# Reading a designed interface, edit by edit: a minibinder against an alpha/beta hydrolase

The target is an alpha/beta hydrolase from Clostridium scindens; the sequence shown may be only one domain of it.

Target sequence: MRYMEIPVRTECSQPYARLETYILDTPADKIRIARRPMVIICPGGGYEKLSYREGEPLAVHFMNQGYHACVLRYSVVPSRYPAALLELGMAMKLIHEHAQDWHVDTDKIILHGASAGGHLVASLGVFWHQKWLGKMLKV

Starting minibinder, the first template: GRPFAFLRMFGVAEGNMLEMVSLLIKMIRSEEFQKVVEEYDKMSDEEIKKKLDELFDKVEEELKKRLKPGDKIIPVFTLILRN

Modelled complex:
């Protein structure tokens, strides 16, 4: 397993904004054909804090079931909309850019969020492919 | 491929979050879910949504059996995206 903390900061982001990744090993004899699904976890906390129990414990549980996982530590107060959404978009971009190296099946990316993190996940679903989001992420 | 987004929300007792993840993974591993993922280019968006809703309904039904009076209910969202 490879654990990494990757910044996902934009102009509006807090200094702590990052993607915490939990990348499972791929056996050498299967490296060319083995790809795993991935879950992106957005913890709750009212956009005021990030719940620790709705992040890492879920990530570890998904990993135990063969999923690559990541936890988005997105910007909360005093940052405002659209900071967290852009950071989630950057996380998606990072996963696609690293998909081959991380052995991620990009057709099997699942986003999961509780409470405020669920609101963030739902926001991505509504704004998926909007021009302004693509311009901000240069995609 | 065509863009597709499926969003599902249901309530989960705060103490049952790990059980929710286990049920979700069991559903995702099922032959029924795998067929939807493998054949989605051959299915309309309405057919995909209907089949995914049916699968998530089963997860929600199992979670409802675990609810107790006084449980703190947290909304949980799952988003599945395809490009």
């Amino acid at each position: 397993m490879r654990y990494m903390e990757i910044p996902v900061r934009t102009e509006c982001s807090q200094p702590y904004a990052r993607l915490e990744t939990y990348i499972l090993d791929t056996p050498a004899d299967k490296i060319r054909i083995a790809r795993r699904p991935m879950v992106i976890i957005c913890p709750g906390g009212g956009y005021e804090k990030l719940s620790y129990r709705e992040g890492e414990p879920l990530a570890v549980h998904f990993m135990n079931q063969g999923y690559h996982a990541c936890v988005l530590r997105y910007s909360v107060v005093p940052s405002r909309y659209p900071a967290a959404l852009l950071e989630l978009g950057m996380a998606m971009k990072l996963i696609h850019e690293h998909a081959q190296d991380w052995h991620v099946d990009t057709d099997k990316i699942i986003l999961h969020g509780a409470s405020a993190g669920g609101h963030l996940v739902a926001s991505l679903g509504v704004f998926w492919h909007q021009k302004w989001l693509g311009k901000m992420l240069k995609v | 491929g065509r863009p597709f987004a499926f969003l599902r929300m249901f309530g989960v007792a705060e103490g049952n979050m790990l059980e929710m993840v286990s049920l979700l993974i069991k559903m995702i591993r099922s032959e029924e879910f795998q067929k939807v993922v493998e054949e989605y280019d051959k299915m309309s968006d309405e057919e995909i949504k209907k089949k995914l809703d049916e699968l998530f309904d089963k997860v929600e039904e199992e979670l409802k059996k675990r609810l107790k009076p006084g449980d703190k209910i947290i909304p949980v969202f799952t988003l599945i995206l395809r490009n």

Every structure and every verdict below is a model's computed opinion of the interface; nothing here was measured at the bench.

## 1. L7->K / V21->H / S22->N / N83->M

This round changed L7 on the binder's first strand, V21 and S22 on its first helix, and N83 in the loop at its end. Together the edits were predicted to weaken binding severely, so the template stayed as it was. L7 had packed on the target's A122; K7 leaned on G125 instead. V21 had packed on H61 and F62, while H21 met L58 and H112, with a hydrogen bond to H112. N22 kept the hydrogen bond S22 had made to H61, and M83 gained packing on M92, H96 and W128. Placing a charged lysine and a polar histidine where greasy side chains had been may have hurt, but four edits at once cannot be told apart.

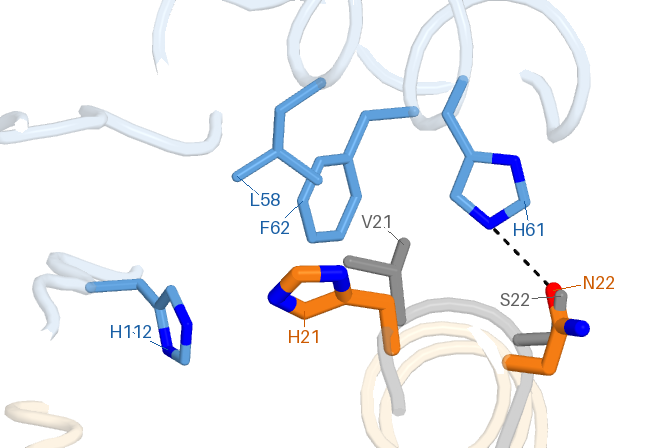
Close-up of V21->H and S22->N, with the old side chains in gray, the new ones in orange and target residues L58, H61, F62 and H112 in blue. The close-ups each come from a single predicted structure, whose polar contacts are dashed; the text goes by what most predictions agree on, which may be fewer bonds.

## 2. P75->M

P75 sits on the binder's second strand, alongside the target's S115. With methionine there, the design was predicted to bind worse, and the edit was dropped. The backbone pairing with S115 survived, but the side-chain packing on S115 did not. On helix 1, the binder's R29 also lost its packing on the target's Q65. The likeliest reading is that the longer, flexible methionine found no good surface to rest on.

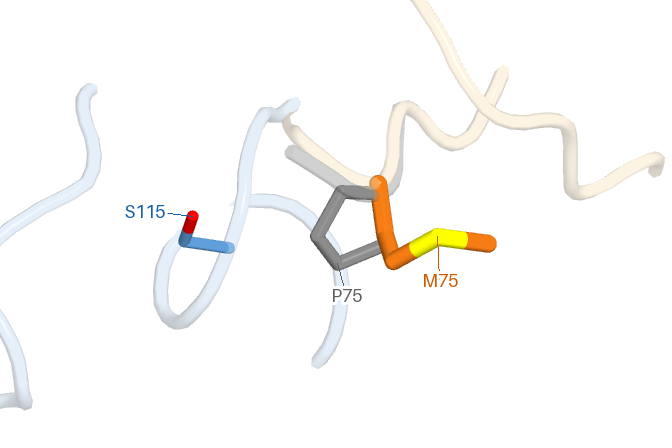
Close-up of P75->M beside target residue S115.

## 3. R29->N

This edit shortened a long, charged side chain on helix 1. The prediction barely moved: the new design was expected to bind about as well as the template, which was kept. R29 had packed on the target's Q65 and hydrogen-bonded to both its side chain and its backbone; N29 came only loosely near Y67. Elsewhere, the binder's E14 lost its salt bridge with R53, while L81 gained backbone pairing with I109 and N83 a hydrogen bond to H96. Those gains may have offset the losses, which would suggest that the R29 contacts were worth less than they looked.

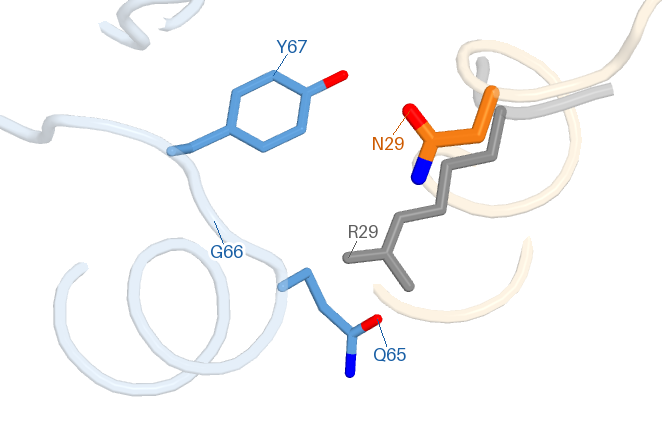
Close-up of R29->N with target residues Q65, G66 and Y67.

## 4. S22->D

Here a small polar residue on helix 1 became an acidic one. The edit was predicted to boost binding, and D22 joined the template. S22 had made a single hydrogen bond, to the target's H61. D22 kept that bond, added another to Q65, and packed against H61 as well. A negative charge is a reasonable neighbor for a histidine, which can carry a positive one, and that may be part of the gain.

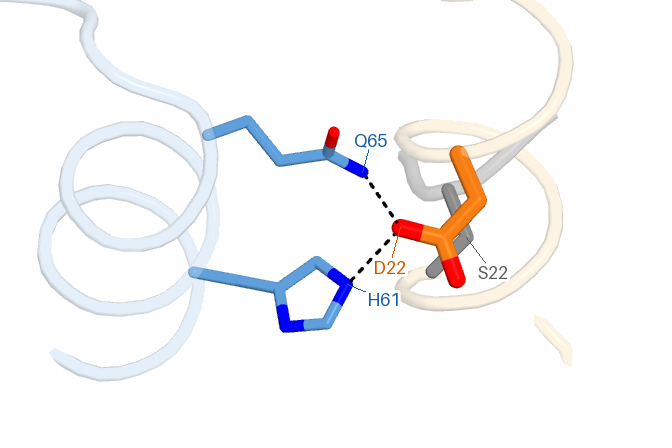
Close-up of S22->D with target residues H61 and Q65.

## 5. I25->Y

I25 lies one helical turn or so beyond position 22, in a patch formed by the target's F62, Q65 and Y67. Tyrosine in its place was expected to make a much weaker binder, and the template kept its isoleucine. Y25 still packed on Q65 and Y67 and even gained a hydrogen bond to the backbone of Q65, but contact with F62 was gone. Nearby, D22 no longer packed on H61, and R29 lost its hydrogen bond to the Q65 backbone. The loss of greasy contact with F62 is a plausible cause, and one new hydrogen bond evidently did not make up for it.

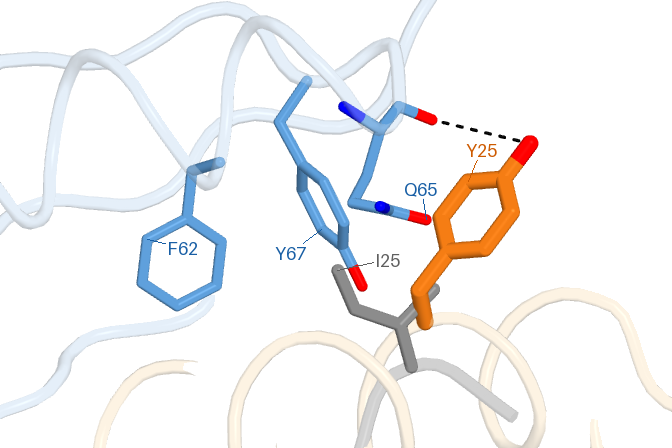
Close-up of I25->Y with target residues F62, Q65 and Y67.

## 6. F4->Y

F4, on the first strand, sat at the fringe of the interface near the target's W128. Adding a hydroxyl group to that ring was predicted to diminish binding, so phenylalanine stayed. Y4 hovered near W128 and H129 without settling firmly on either, and the binder's R82 picked up a salt bridge with D107. These contacts do not explain the decline. One possibility is that the added hydroxyl, which formed no hydrogen bond with the target, was simply a poor fit for greasy surroundings.

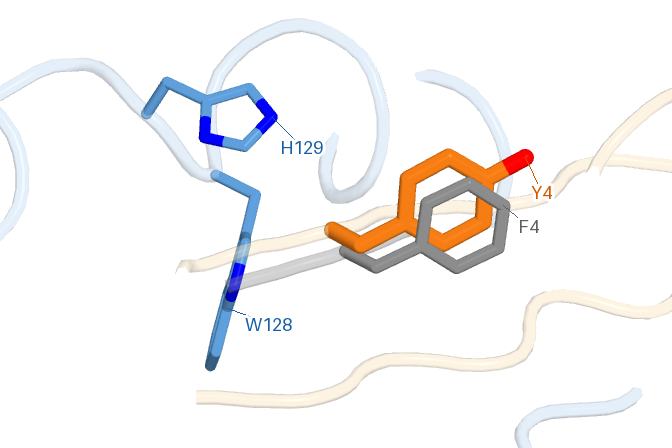
Close-up of F4->Y near target residues W128 and H129.

## 7. I25->K

Position 25 came up again, this time with a long, positively charged side chain. The result was predicted to bind far more weakly, and the template was unchanged. K25 packed on the target's Q65 and Y67, and its backbone hydrogen-bonded to Y67, yet contact with F62 vanished, just as it had with tyrosine. The binder's Q34 gained a hydrogen bond to K108, which did not rescue the design. Both replacements at this position were more polar than isoleucine and both lost F62, which points to a greasy side chain as the better match.

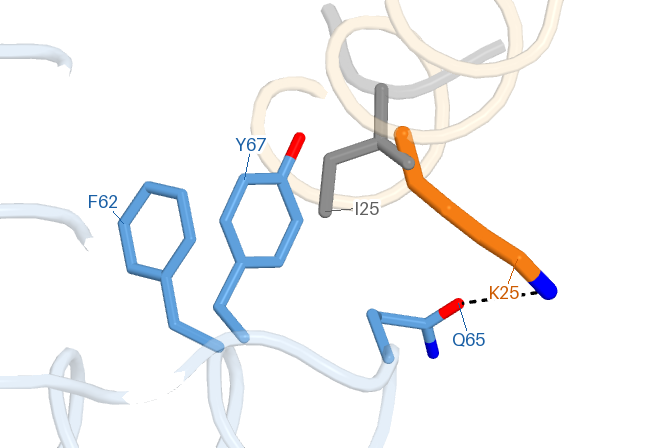
Close-up of I25->K with target residues F62, Q65 and Y67.

## 8. T78->I

T78, on the second strand, had only grazed the target's I110 and L111. Swapping it for isoleucine was predicted to strengthen binding, and I78 entered the template beside D22. The new side chain packed on H112, and the neighboring F77 reached V121, although M17 on helix 1 let go of L58. A larger, greasier side chain probably covered more of the target's surface here than threonine could.

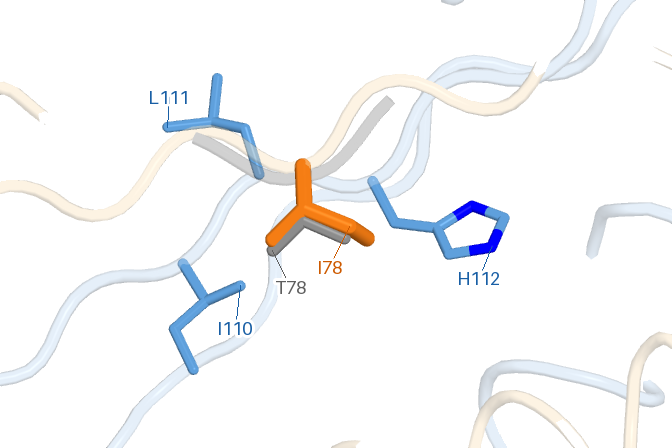
Close-up of T78->I with target residues I110, L111 and H112.

## 9. M20->E

M20 packed on the target's H112 from helix 1. Its replacement by glutamate was predicted to cost a great deal of binding, and the template kept methionine. E20 held no steady contact with the target at all. The binder's D22 lost its hydrogen bond to Q65, and R82 lost one to the backbone of D107; new packing by M17 on L58 and by F56 on H119 and A122 did not compensate. A charged side chain with no partner is a poor substitute for a greasy one that was in contact.

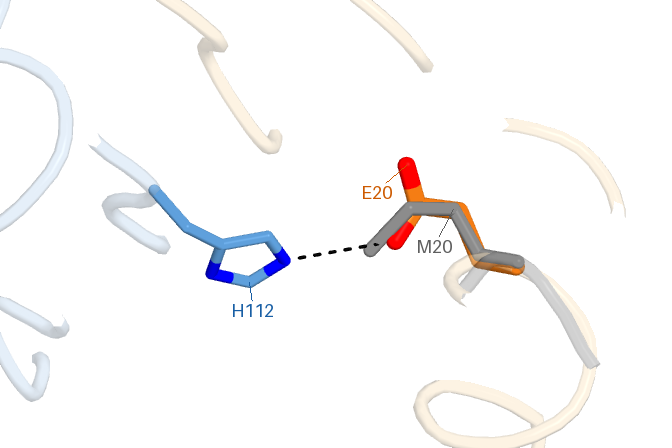
Close-up of M20->E near target residue H112.

## 10. Q34->E

Q34, on the second helix, had no steady contact with the target in this template. Making it acidic was predicted to leave binding essentially unchanged, and the edit was not kept. E34 touched nothing on the target either, which fits the flat result.

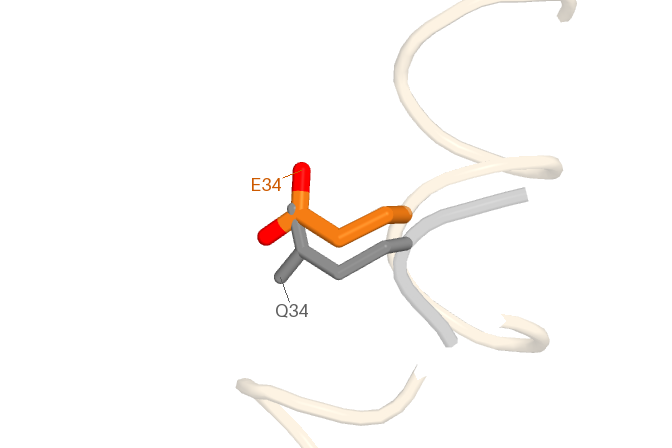
Close-up of Q34->E, where no target residue is close enough to be drawn.

## 11. V37->A

V37 is also on helix 2, and it too stood clear of the target in this template. Trimming it to alanine made no real difference to predicted binding, and valine stayed. Neither side chain had a steady contact to lose or gain, so the lack of change is unsurprising.

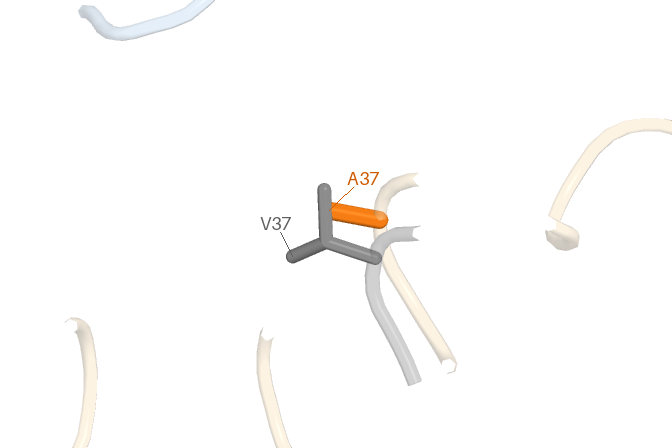
Close-up of V37->A, where no target residue is close enough to be drawn.

## 12. L81->H

L81, on the second strand, packed on the target's M92, L111 and W128 while its backbone paired with I109. Histidine at this position was expected to be a weaker binder, so leucine remained. H81 kept the backbone pairing and its packing on M92 and W128, but lost L111; the binder's L79 also lost V121. A more polar ring probably suits this greasy pocket less well than leucine.

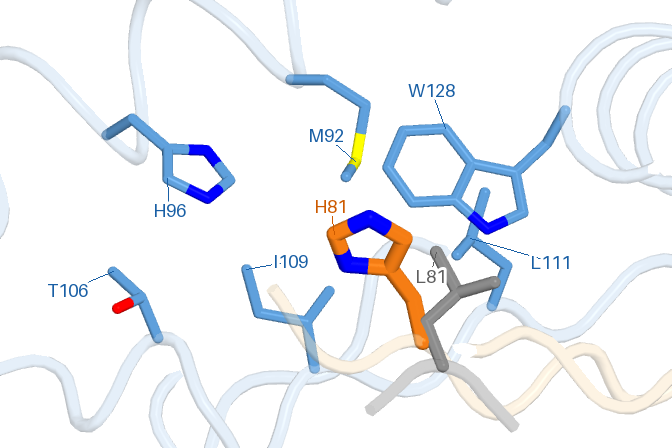
Close-up of L81->H with target residues M92, H96, T106, I109, L111 and W128.

## 13. I25->Y / P75->K / F77->H / R82->K

One helix 1 edit and three on strand 2 were tried together. The combination was predicted to bind much worse, and none of it was carried forward. Y25 lost F62 again, as it had alone. K75 lost the backbone pairing with S115. H77 kept its backbone pairing with G113 and its packing on G118, but gave up V121 and A122. K82 formed a salt bridge with D107 in place of R82's packing and hydrogen bond. I25->Y had already done badly alone, so it may account for much of the drop; the shares of the other three are unknown.

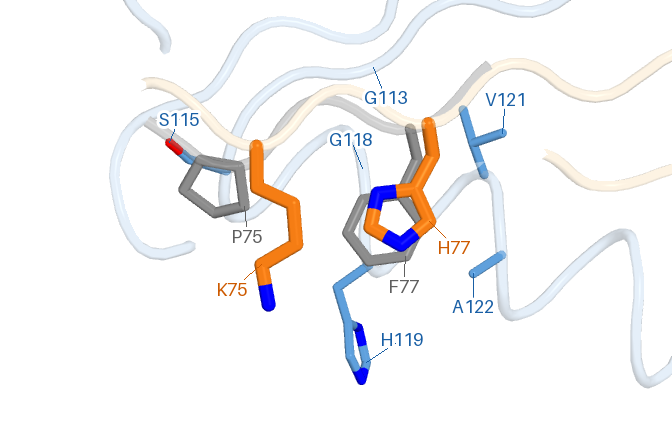
Close-up of F77->H and P75->K with target residues G113, S115, G118, H119, V121 and A122.

## 14. G15->N / M20->L / I28->F / Q34->E

This set covered a loop residue, two helix 1 positions and one on helix 2. As a group the edits were predicted to make binding tighter, and all four entered the template. N15 touched nothing on the target, as G15 had not, and L20 met H112 only lightly. F28 kept the packing of I28 on I110 and added Y67, while E34 formed a salt bridge with K108. Q34->E alone had changed nothing, and had made no such bridge. The aromatic contact and the paired charges are both sensible candidates for the gain, but the round does not separate them.

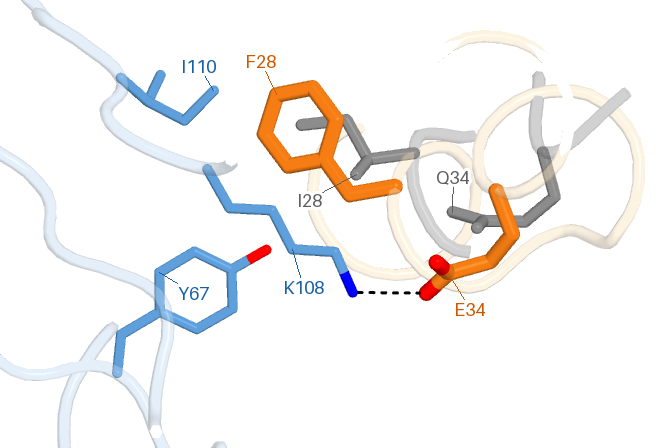
Close-up of I28->F and Q34->E with target residues Y67, K108 and I110.

## 15. V21->F

V21, on helix 1, packed on the target's H61 and F62. Phenylalanine there was predicted to weaken binding drastically, and valine was retained. F21 actually touched more of the target, adding L58 and H112. Meanwhile E14 lost its salt bridge with R53, M17 its packing on L58, and D22 its hydrogen bond to Q65. The ring may simply have been too bulky for the space, disturbing its neighbors.

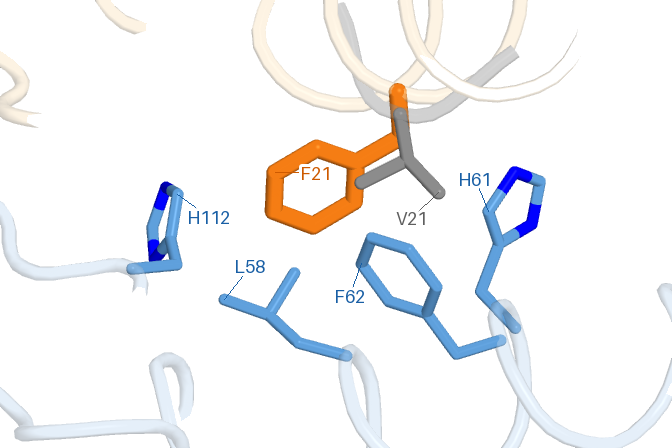
Close-up of V21->F with target residues L58, H61, F62 and H112.

## 16. E14->Y

E14, in the loop before helix 1, packed on the target's R53 and formed a salt bridge with it. Tyrosine was predicted to do about equally well, and the template kept glutamate. Y14 packed on R53 and E54 and hydrogen-bonded to E54, which may have roughly repaid the lost salt bridge.

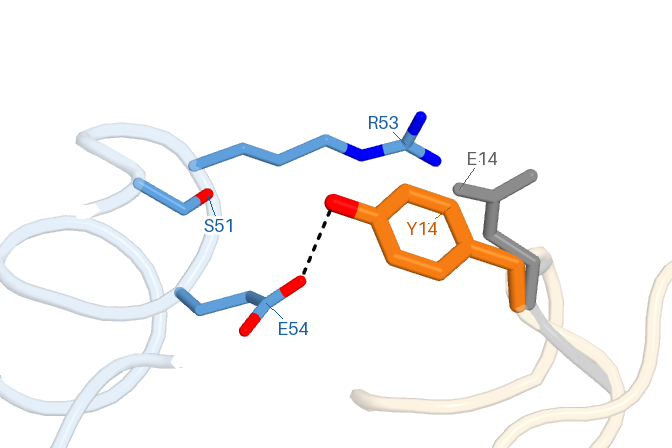
Close-up of E14->Y with target residues S51, R53 and E54.

## The final design

The best design was the template from round 14, which carried S22->D, T78->I and G15->N / M20->L / I28->F / Q34->E. It was predicted to bind far more tightly than the starting minibinder.

Final design: GRPFAFLRMFGVAENNMLELVDLLIKMFRSEEFEKVVEEYDKMSDEEIKKKLDELFDKVEEELKKRLKPGDKIIPVFILILRN

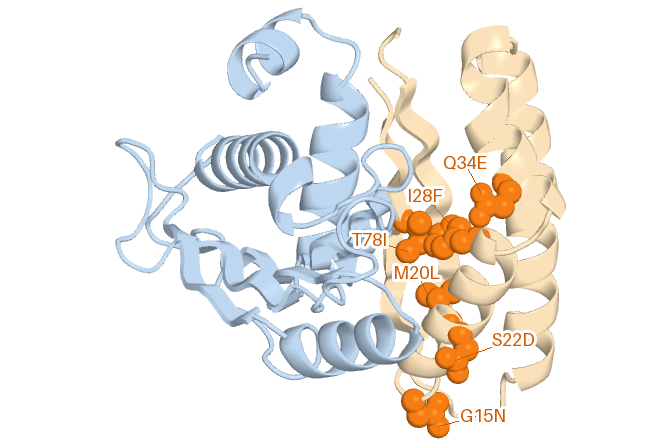
The whole final complex, with the target in pale blue, the binder in pale orange and the side chains that differ from the start as orange spheres.

## What this target wants from a binder

The predictions favor a greasy core with a few well-placed polar contacts around it. On helix 1, position 25 should be aliphatic to reach the target's F62, since tyrosine and lysine both failed badly there. Position 21 favors compact valine over phenylalanine. Position 20 should avoid a bare charge: methionine served well, and leucine was accepted within a successful group. Phenylalanine at 28 is promising against Y67 and I110, though it was never tested alone.

On strand 2, isoleucine at 78 and leucine at 81 suit the surfaces around H112 and L111, and proline at 75 was preferred to methionine beside S115. F77 and R82 are best left alone for now, because their replacements were tried only within a failed group. On strand 1, phenylalanine at 4 was favored over tyrosine.

Among polar contacts, aspartate at 22 has the clearest support, facing H61 and Q65. Glutamate at 34 looks useful when it can pair with K108, but did nothing when it could not. Positions 14 and 29 tolerated change, so their contacts with R53 and Q65 appear less critical. The general caution is that a new contact is no guarantee of a gain: several weaker designs gained hydrogen bonds or packing while losing greasy contact or disturbing their neighbors.